The target was a bacterial DUF4160 domain-containing protein.

Target sequence: MPTISMFYGIIIRMYCAPSEHEPPHIHAYYQEHKAILDIRKGELIAGNLPRKQLRLVLAWMEIHRDELLANWELAQRGETPFKIEPLK

Starting minibinder sequence: MSSLVRNVLRYLAGGASYKRAKKYAWAALRANPSLEDEYPDAMDVLEVLARRPGRFPAWARRKFGEEGWEELREDYERFMRYLRSR

Predicted starting complex, target first:
Amino acid sequence: MPTISMFYGIIIRMYCAPSEHEPPHIHAYYQEHKAILDIRKGELIAGNLPRKQLRLVLAWMEIHRDELLANWELAQRGETPFKIEPLK
Amino acid sequence: MSSLVRNVLRYLAGGASYKRAKKYAWAALRANPSLEDEYPDAMDVLEVLARRPGRFPAWARRKFGEEGWEELREDYERFMRYLRSR
């Protein structure tokens, strides 16, 4: 599962395999926390992040939603997703 | 400036092939059809960089204006450095 961005101690990863039964999503990791977030809806699907880190990931997802969705399309076809600029 | 245009240039500057950058642009359009007006611009960017990269600044100024060129300048310069290092 490639890392597609890192910022403020948060690691963002995306699966590189078909997932016909799941919405477009990413994995976020911060310390011992793990979360799955819906790209289209911009909300937590599973797991948790501390409140501050969740807000940072959601903001980053909003800025890069088109790029995230394009990467999801590539990943579903077995292509490695492109890295996305970190949240500044 | 459209994020599609900025992203294809940024990916080339990071070493992506033209083929991969084209796949990204198509994937972006498929995921968000509202990018239909930006897709030809992204393809034009890739063509100019592939054929005559040194002419890109003048072309980009004419196509996107001075402000649009300024948004692309840093990644263009990084792309040109990448090309020289090959």
């Amino acid at each position: 599962m490639p890392t597609i961005s890192m910022f403020y101690g948060i690691i963002i990863r995306m699966y590189c395999a078909p997932s016909e039964h799941e919405p477009p999503h990413i994995h976020a990791y911060y310390q011992e926390h793990k979360a799955i977030l819906d790209i289209r809806k911009g909300e937590l699907i599973a797991g948790n992040l501390p409140r501050k880190q969740l807000r940072l990931v959601l903001a980053w997802m909003e800025i890069h939603r088109d790029e995230l969705l394009a990467n999801w399309e590539l990943a579903q076809r077995g292509e490695t997703p492109f890295k996305i600029e970190p949240l500044k | 400036m459209s994020s599609l245009v900025r992203n294809v240039l940024r990916y080339l500057a990071g070493g992506a092939s033209y083929k991969r950058a084209k796949k990204y642009a198509w994937a972006a359009l498929r995921a968000n059809p509202s990018l239909e007006d930006e897709y030809p611009d992204a393809m034009d960017v890739l063509e100019v960089l592939a054929r005559r990269p040194g002419r890109f600044p003048a072309w980009a100024r004419r196509k996107f204006g001075e402000e649009g060129w300024e948004e692309l300048r840093e990644d263009y310069e990084r792309f040109m450095r990448y090309l020289r290092s090959r």

All structures and outcomes described here were predicted by computation, and none was measured in an assay.

## Candidate 1: R20L+A28G

Judged against the starting sequence, the first working design, R20L+A28G conferred greatly diminished predicted binding. In the binder's second helix, R20 had hydrogen-bonded to the backbone of target T80 and rested against target F82, while A28 only grazed target A70. The variant could not be placed reliably on the target. A leucine side chain cannot form that hydrogen bond, and glycine tends to loosen helices, so either mutation could have been responsible.

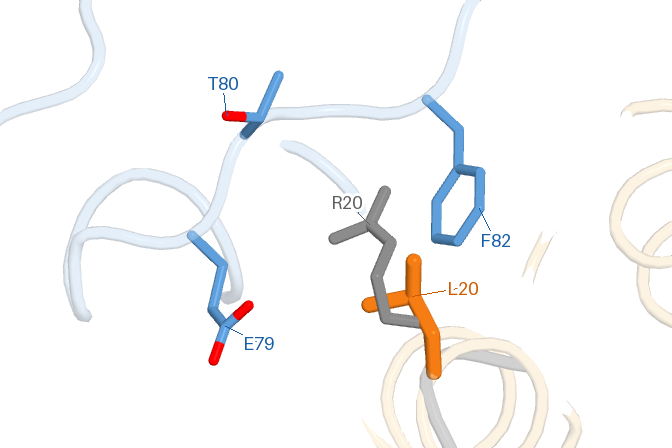
R20L is overlaid on the earlier pose near target E79, T80 and F82, with the old side chain gray, the new one orange and target residues blue. Throughout, dashed lines are the polar contacts of just the one model drawn; some don't hold up in repeat predictions, and the text doesn't count them.

## Candidate 2: R30W

With R30W in place, the binder was predicted to fall far short of the working design. R30, in the second helix, had lain against target E73 and formed a salt bridge with it, despite the nearby positive charge of target R77. Tryptophan left no dependable binding pose, suggesting that relief from repulsion could not offset the lost bridge or the bulky ring.

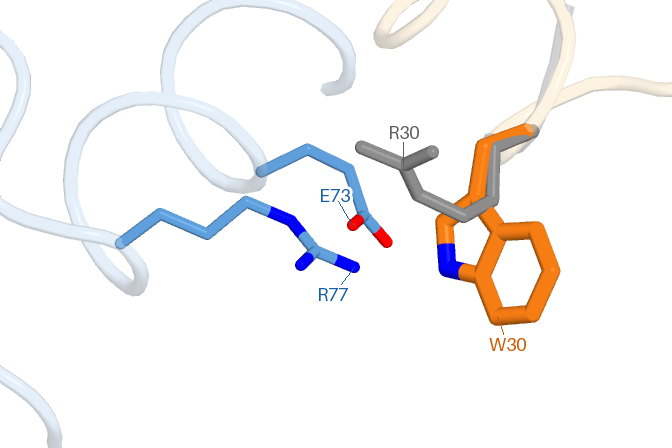
R30W is overlaid on the earlier pose beside target E73 and R77.

## Candidate 3: Y24K

Due to Y24K, the modelled interaction was severely undermined. The ring of Y24 had reached from the second helix to target E67, A70, L74 and F82, and with lysine the binder's placement became uncertain. This largely nonpolar patch probably suited a broad aromatic surface better than a flexible chain whose charge is costly to bury.

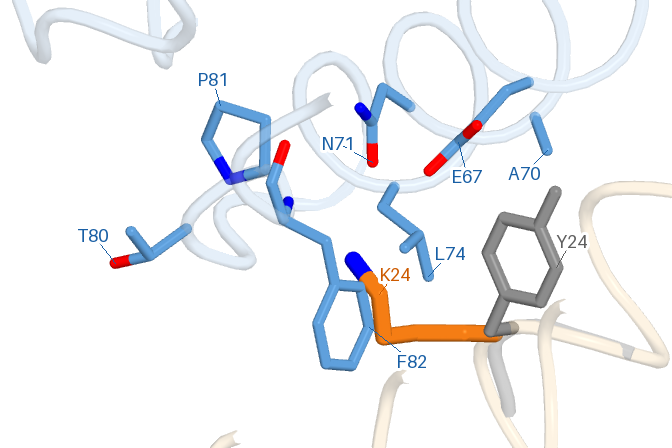
Y24K is overlaid on the earlier pose among target E67, A70, L74 and F82.

## Candidate 4: R20A+K23A

What R20A+K23A did to predicted binding was reduce it sharply. Both second-helix residues had held a target loop, R20 through T80 and F82, and K23 through a salt bridge to E79. Alanine has neither the reach nor the charge for these contacts, and no convincing complex emerged. The cost of each mutation could not be separated, and the starting sequence remained the working design.

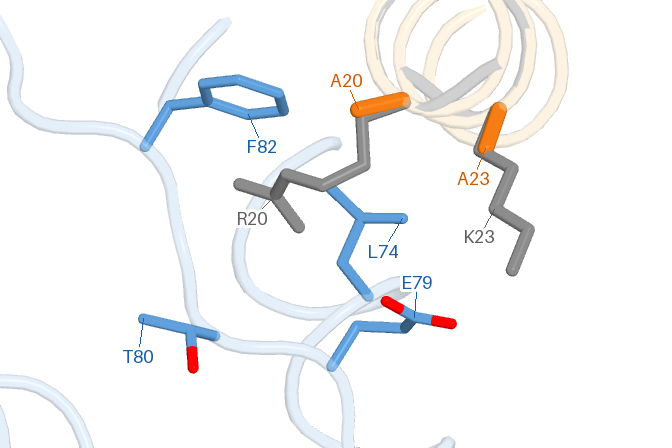
R20A+K23A is overlaid on the earlier pose near target L74, E79, T80 and F82.

## Candidate 5: A31M

The predicted affinity of A31M was classed as improved. At the end of the second helix, A31 had touched only target L69, whereas methionine kept that contact and extended to target E73. Its long, flexible side chain probably covered surface that alanine could not reach. Elsewhere, binder N7 gained a hydrogen bond to target E67, and binder W26 settled against target R77. A31M was carried into the working design.

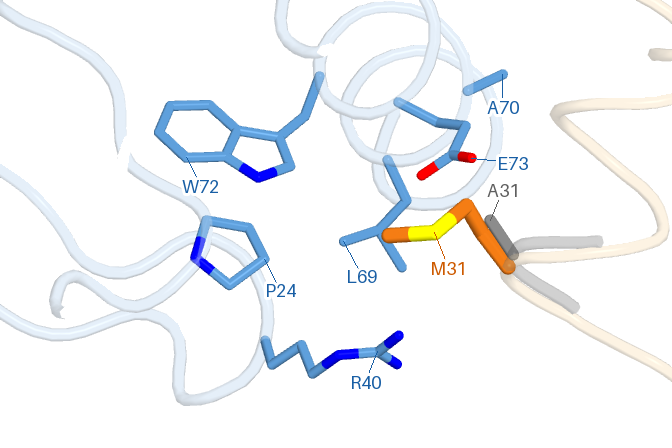
A31M is shown with nearby target residues, including L69, A70, W72 and E73.

## Candidate 6: Y11F+P33R

In the prediction, Y11F+P33R seemed to bind less strongly than the working design. In the first helix, F11 kept tyrosine's contact with target F82 but lacked the hydroxyl that had bonded to target E67. Position 33, in the third helix, had no lasting target contact before or after. Binder N7 exchanged its hydrogen bond to target E67 for simple packing, and binder K23 gained packing against target E79. The lost bonds or a structural effect of replacing proline might have mattered, and the pair was not kept.

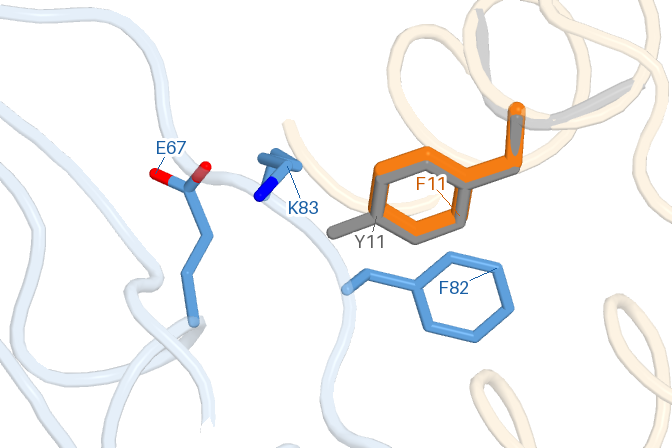
Y11F is shown beside target E67, F82 and K83.

## Candidate 7: N32Y

Compared with the working design, N32Y conferred much weaker predicted binding. N32, in the loop after the second helix, had nestled against target D66 and hydrogen-bonded to it. The tyrosine variant had no reliable docked arrangement. A compact amide probably fitted here, whereas tyrosine would add bulk and hold its hydrogen-bonding group much farther out.

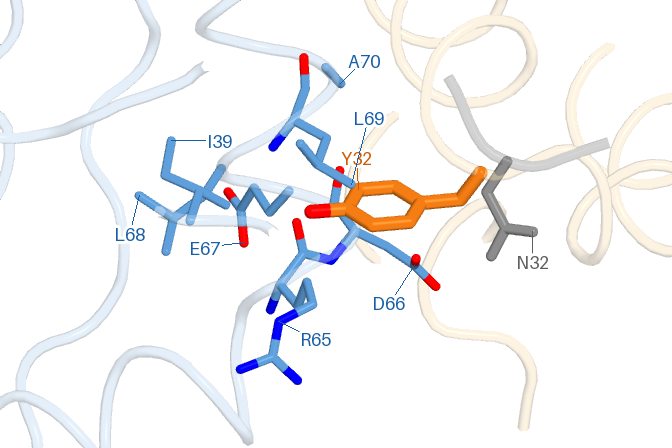
N32Y is overlaid on the earlier pose near target R65, D66, E67 and L69.

## Candidate 8: V8A+G14R

With V8A+G14R in place, the binder underperformed the working design by a wide predicted margin. Neither first-helix position had steadily touched the target, and A8 still did not. R14 formed a salt bridge with target E85, but the binder shifted, and target E67 lost its hydrogen bond from binder N7 and its salt bridge from binder R10. Either the added arginine or altered packing within the binder could have caused the shift. A new salt bridge evidently did not guarantee a better interface.

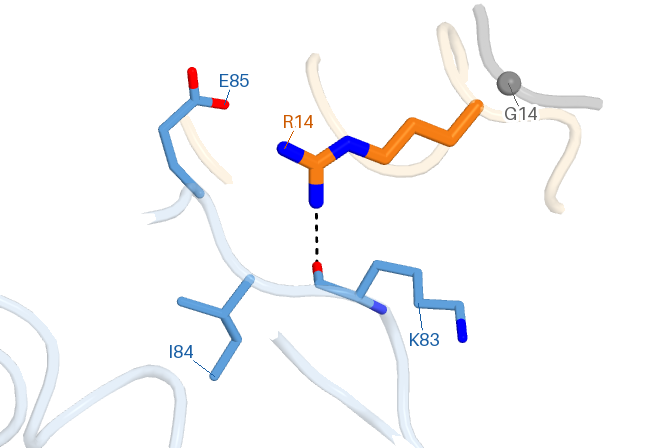
G14R is shown beside target K83, I84 and E85.

## Candidate 9: R10N+Y11S

Due to R10N+Y11S, the computed interaction was greatly weakened. In the first helix, R10 had formed a salt bridge with target E67 and leaned on target E85, while Y11 had hydrogen-bonded to target E67 and touched target F82. The shorter residues yielded no trustworthy pose, plausibly because a positive charge and an aromatic surface disappeared together.

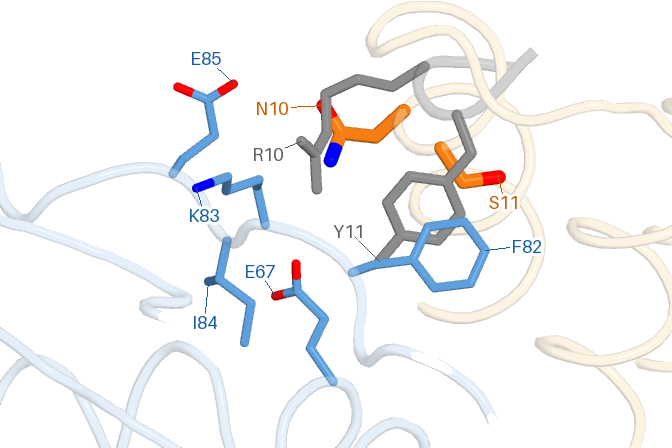
R10N+Y11S is shown with target E67, F82, K83, I84 and E85.

## Candidate 10: Y11F+W26E

What Y11F+W26E did to predicted binding, relative to the working design, was improve it. F11 again kept contact with target F82 and gave up the hydrogen bond to target E67. In the second helix, W26 had rested on target R77, whereas E26 made no persistent contact. Binder N7 gained packing against target E67, and binder Y24 lost it.

These contacts did not readily explain the gain, although glutamate might have offered longer-range attraction to target R77. Since Y11F had fared worse alongside P33R, the partner mutation mattered, and the effect of Y11F alone remained unknown. Y11F+W26E joined A31M in the working design.

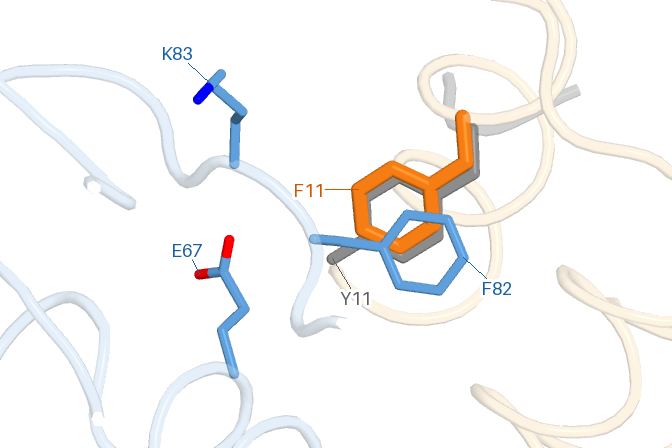
Y11F is shown near target E67, F82 and K83.

## Candidate 11: S3R

For S3R, predicted affinity was essentially unaltered. S3, early in the first helix, had made no steady target contact, while arginine reached target E67, lying against it and forming a salt bridge. The cost of immobilizing and partly dehydrating a long charged side chain may have cancelled the benefit. The working design stayed as it was.

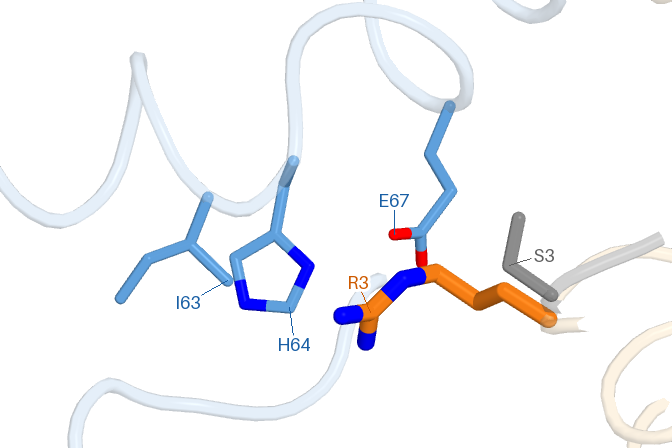
S3R is shown beside target I63, H64 and E67.

## Candidate 12: R10E

The R10E variant appeared, as modelled, to bind less strongly than the working design. Binder R10 had formed a salt bridge with target E67, hydrogen-bonded to the backbone of target K83 and touched target E85. Glutamate lost these contacts and brought a negative charge close to target E85, a likely mismatch for this acidic region.

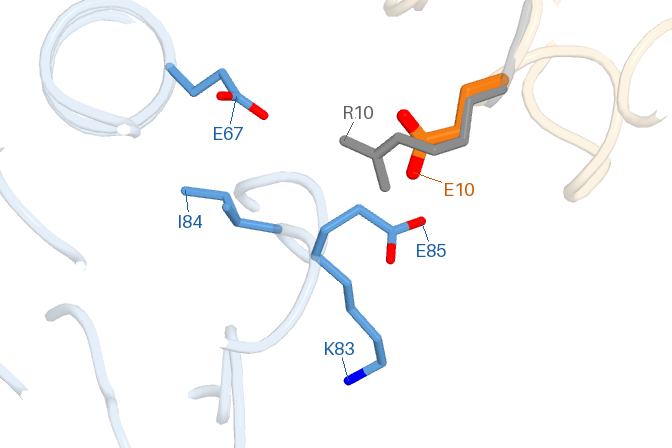
R10E is shown with target E67, K83, I84 and E85.

## Candidate 13: R10F+K23R

Judged against the working design, R10F+K23R conferred diminished predicted binding. F10 still lay against target E85 but lost arginine's polar bonds to target E67 and K83. R23 preserved lysine's salt bridge to target E79 and added packing there, and binder Y24 regained contact with target E67. As with R10E, losing the polar bonds was a plausible cause, although K23R was not tested alone.

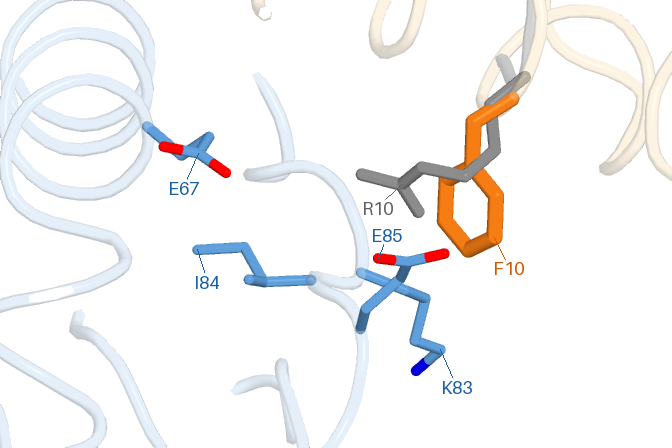
R10F is shown with target E67, K83, I84 and E85.

## Candidate 14: M31F+N32R

With M31F+N32R in place, the binder was expected to perform far below the working design. M31 had covered target L69 and E73, and N32 had touched and hydrogen-bonded to target D66. No well-defined complex was predicted for the variant. A rigid ring may have fitted less well than methionine, or arginine, like tyrosine before it, may have been too large for position 32 despite its complementary charge.

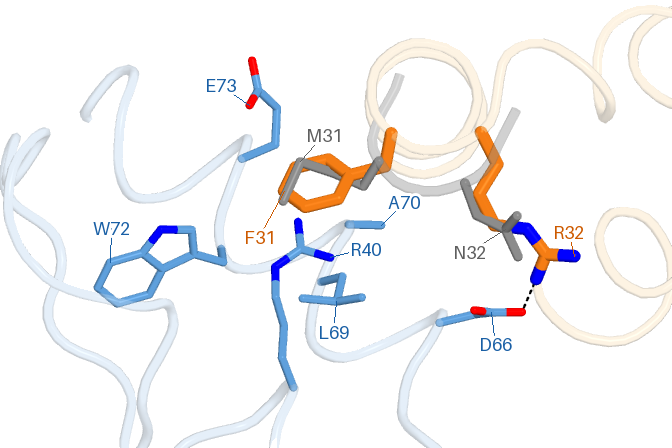
M31F+N32R is shown near target residues including D66, L69, A70 and E73.

## Candidate 15: A27G+R30Q

Due to A27G+R30Q, the predicted interaction was heavily undermined. In the second helix, A27 had sat against target A70, E73 and L74, and R30 had packed and formed a salt bridge with target E73. The variant's position on the target was unresolved. Glycine removed a methyl group and may have loosened the helix, while glutamine removed the charge, as tryptophan had. Either or both could have contributed.

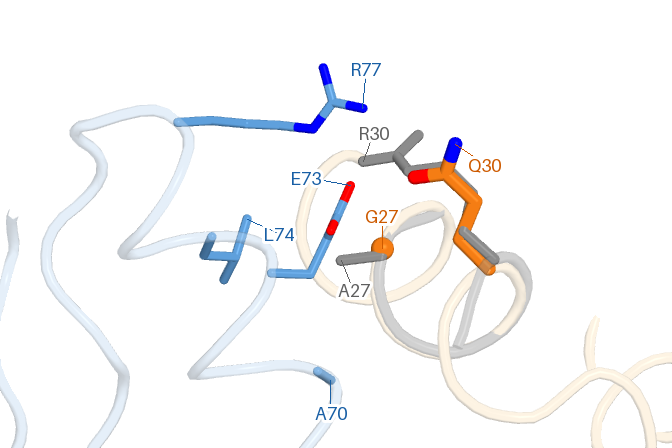
A27G+R30Q is overlaid on the earlier pose near target A70, E73, L74 and R77.

## Candidate 16: S3R+Y24F

The effect of S3R+Y24F on predicted binding was to improve it over the working design. Unlike serine, R3 again lay against target E67 and formed a salt bridge. F24 kept tyrosine's contacts with target A70, L74 and F82 and added target E67, while binder R6 gained a salt bridge to target E85.

Because S3R alone had changed little in the same background, the gain pointed to Y24F, by itself or in concert with R3. A ring without a hydroxyl may have better suited the nonpolar patch. Both mutations were kept.

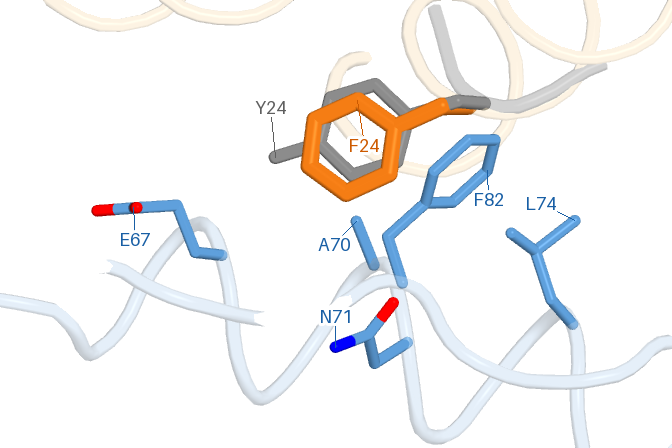
Y24F is shown among target E67, A70, N71, L74 and F82.

## The resulting design

The best design was candidate 16, which carried S3R+Y11F+Y24F+W26E+A31M and was predicted to bind far better than the starting minibinder, with a confidently modelled interface.

Final sequence: MSRLVRNVLRFLAGGASYKRAKKFAEAALRMNPSLEDEYPDAMDVLEVLARRPGRFPAWARRKFGEEGWEELREDYERFMRYLRSR

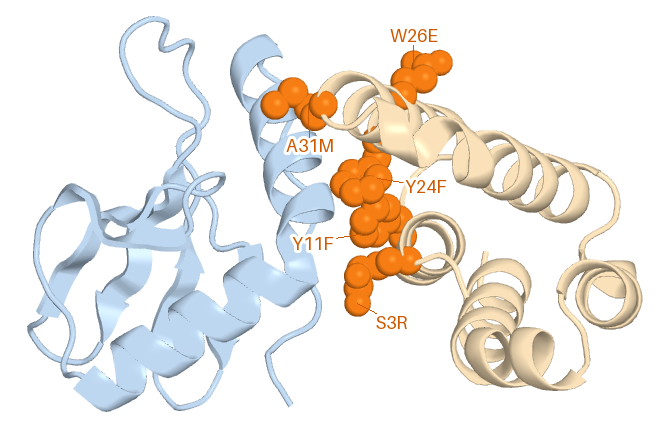
The whole final complex is shown with the target pale blue, the binder pale orange and the side chains that differ from the start as orange spheres.

## What the predictions favored

The predictions favored a nonpolar center on the binder. It comprised phenylalanine at 24 against target A70, L74 and F82, an aromatic ring at 11 and alanine at 16 beside target F82, alanine at 27 against target A70 and L74, and flexible methionine at 31 across target L69 and E73.

Around that center, they favored positive charges and hydrogen-bond donors. Binder R10 and R20 reached the target backbone at K83 and T80, binder K23 and R30 paired with target E79 and E73, and the compact binder residues N7 and N32 bonded to target E67 and D66. Binder R3 and R6 added bridges to target E67 and E85, although R3 alone brought no clear gain. Glutamate was accepted at binder position 26, where it had no steady target contact.

The clearest things to avoid in the binder were lysine at 24, an acid at 10, and bulky aromatics at 30 or 32. Paired mutations also cautioned, less directly, against replacing R20, putting glycine in the second helix, and gaining a salt bridge at the expense of established contacts.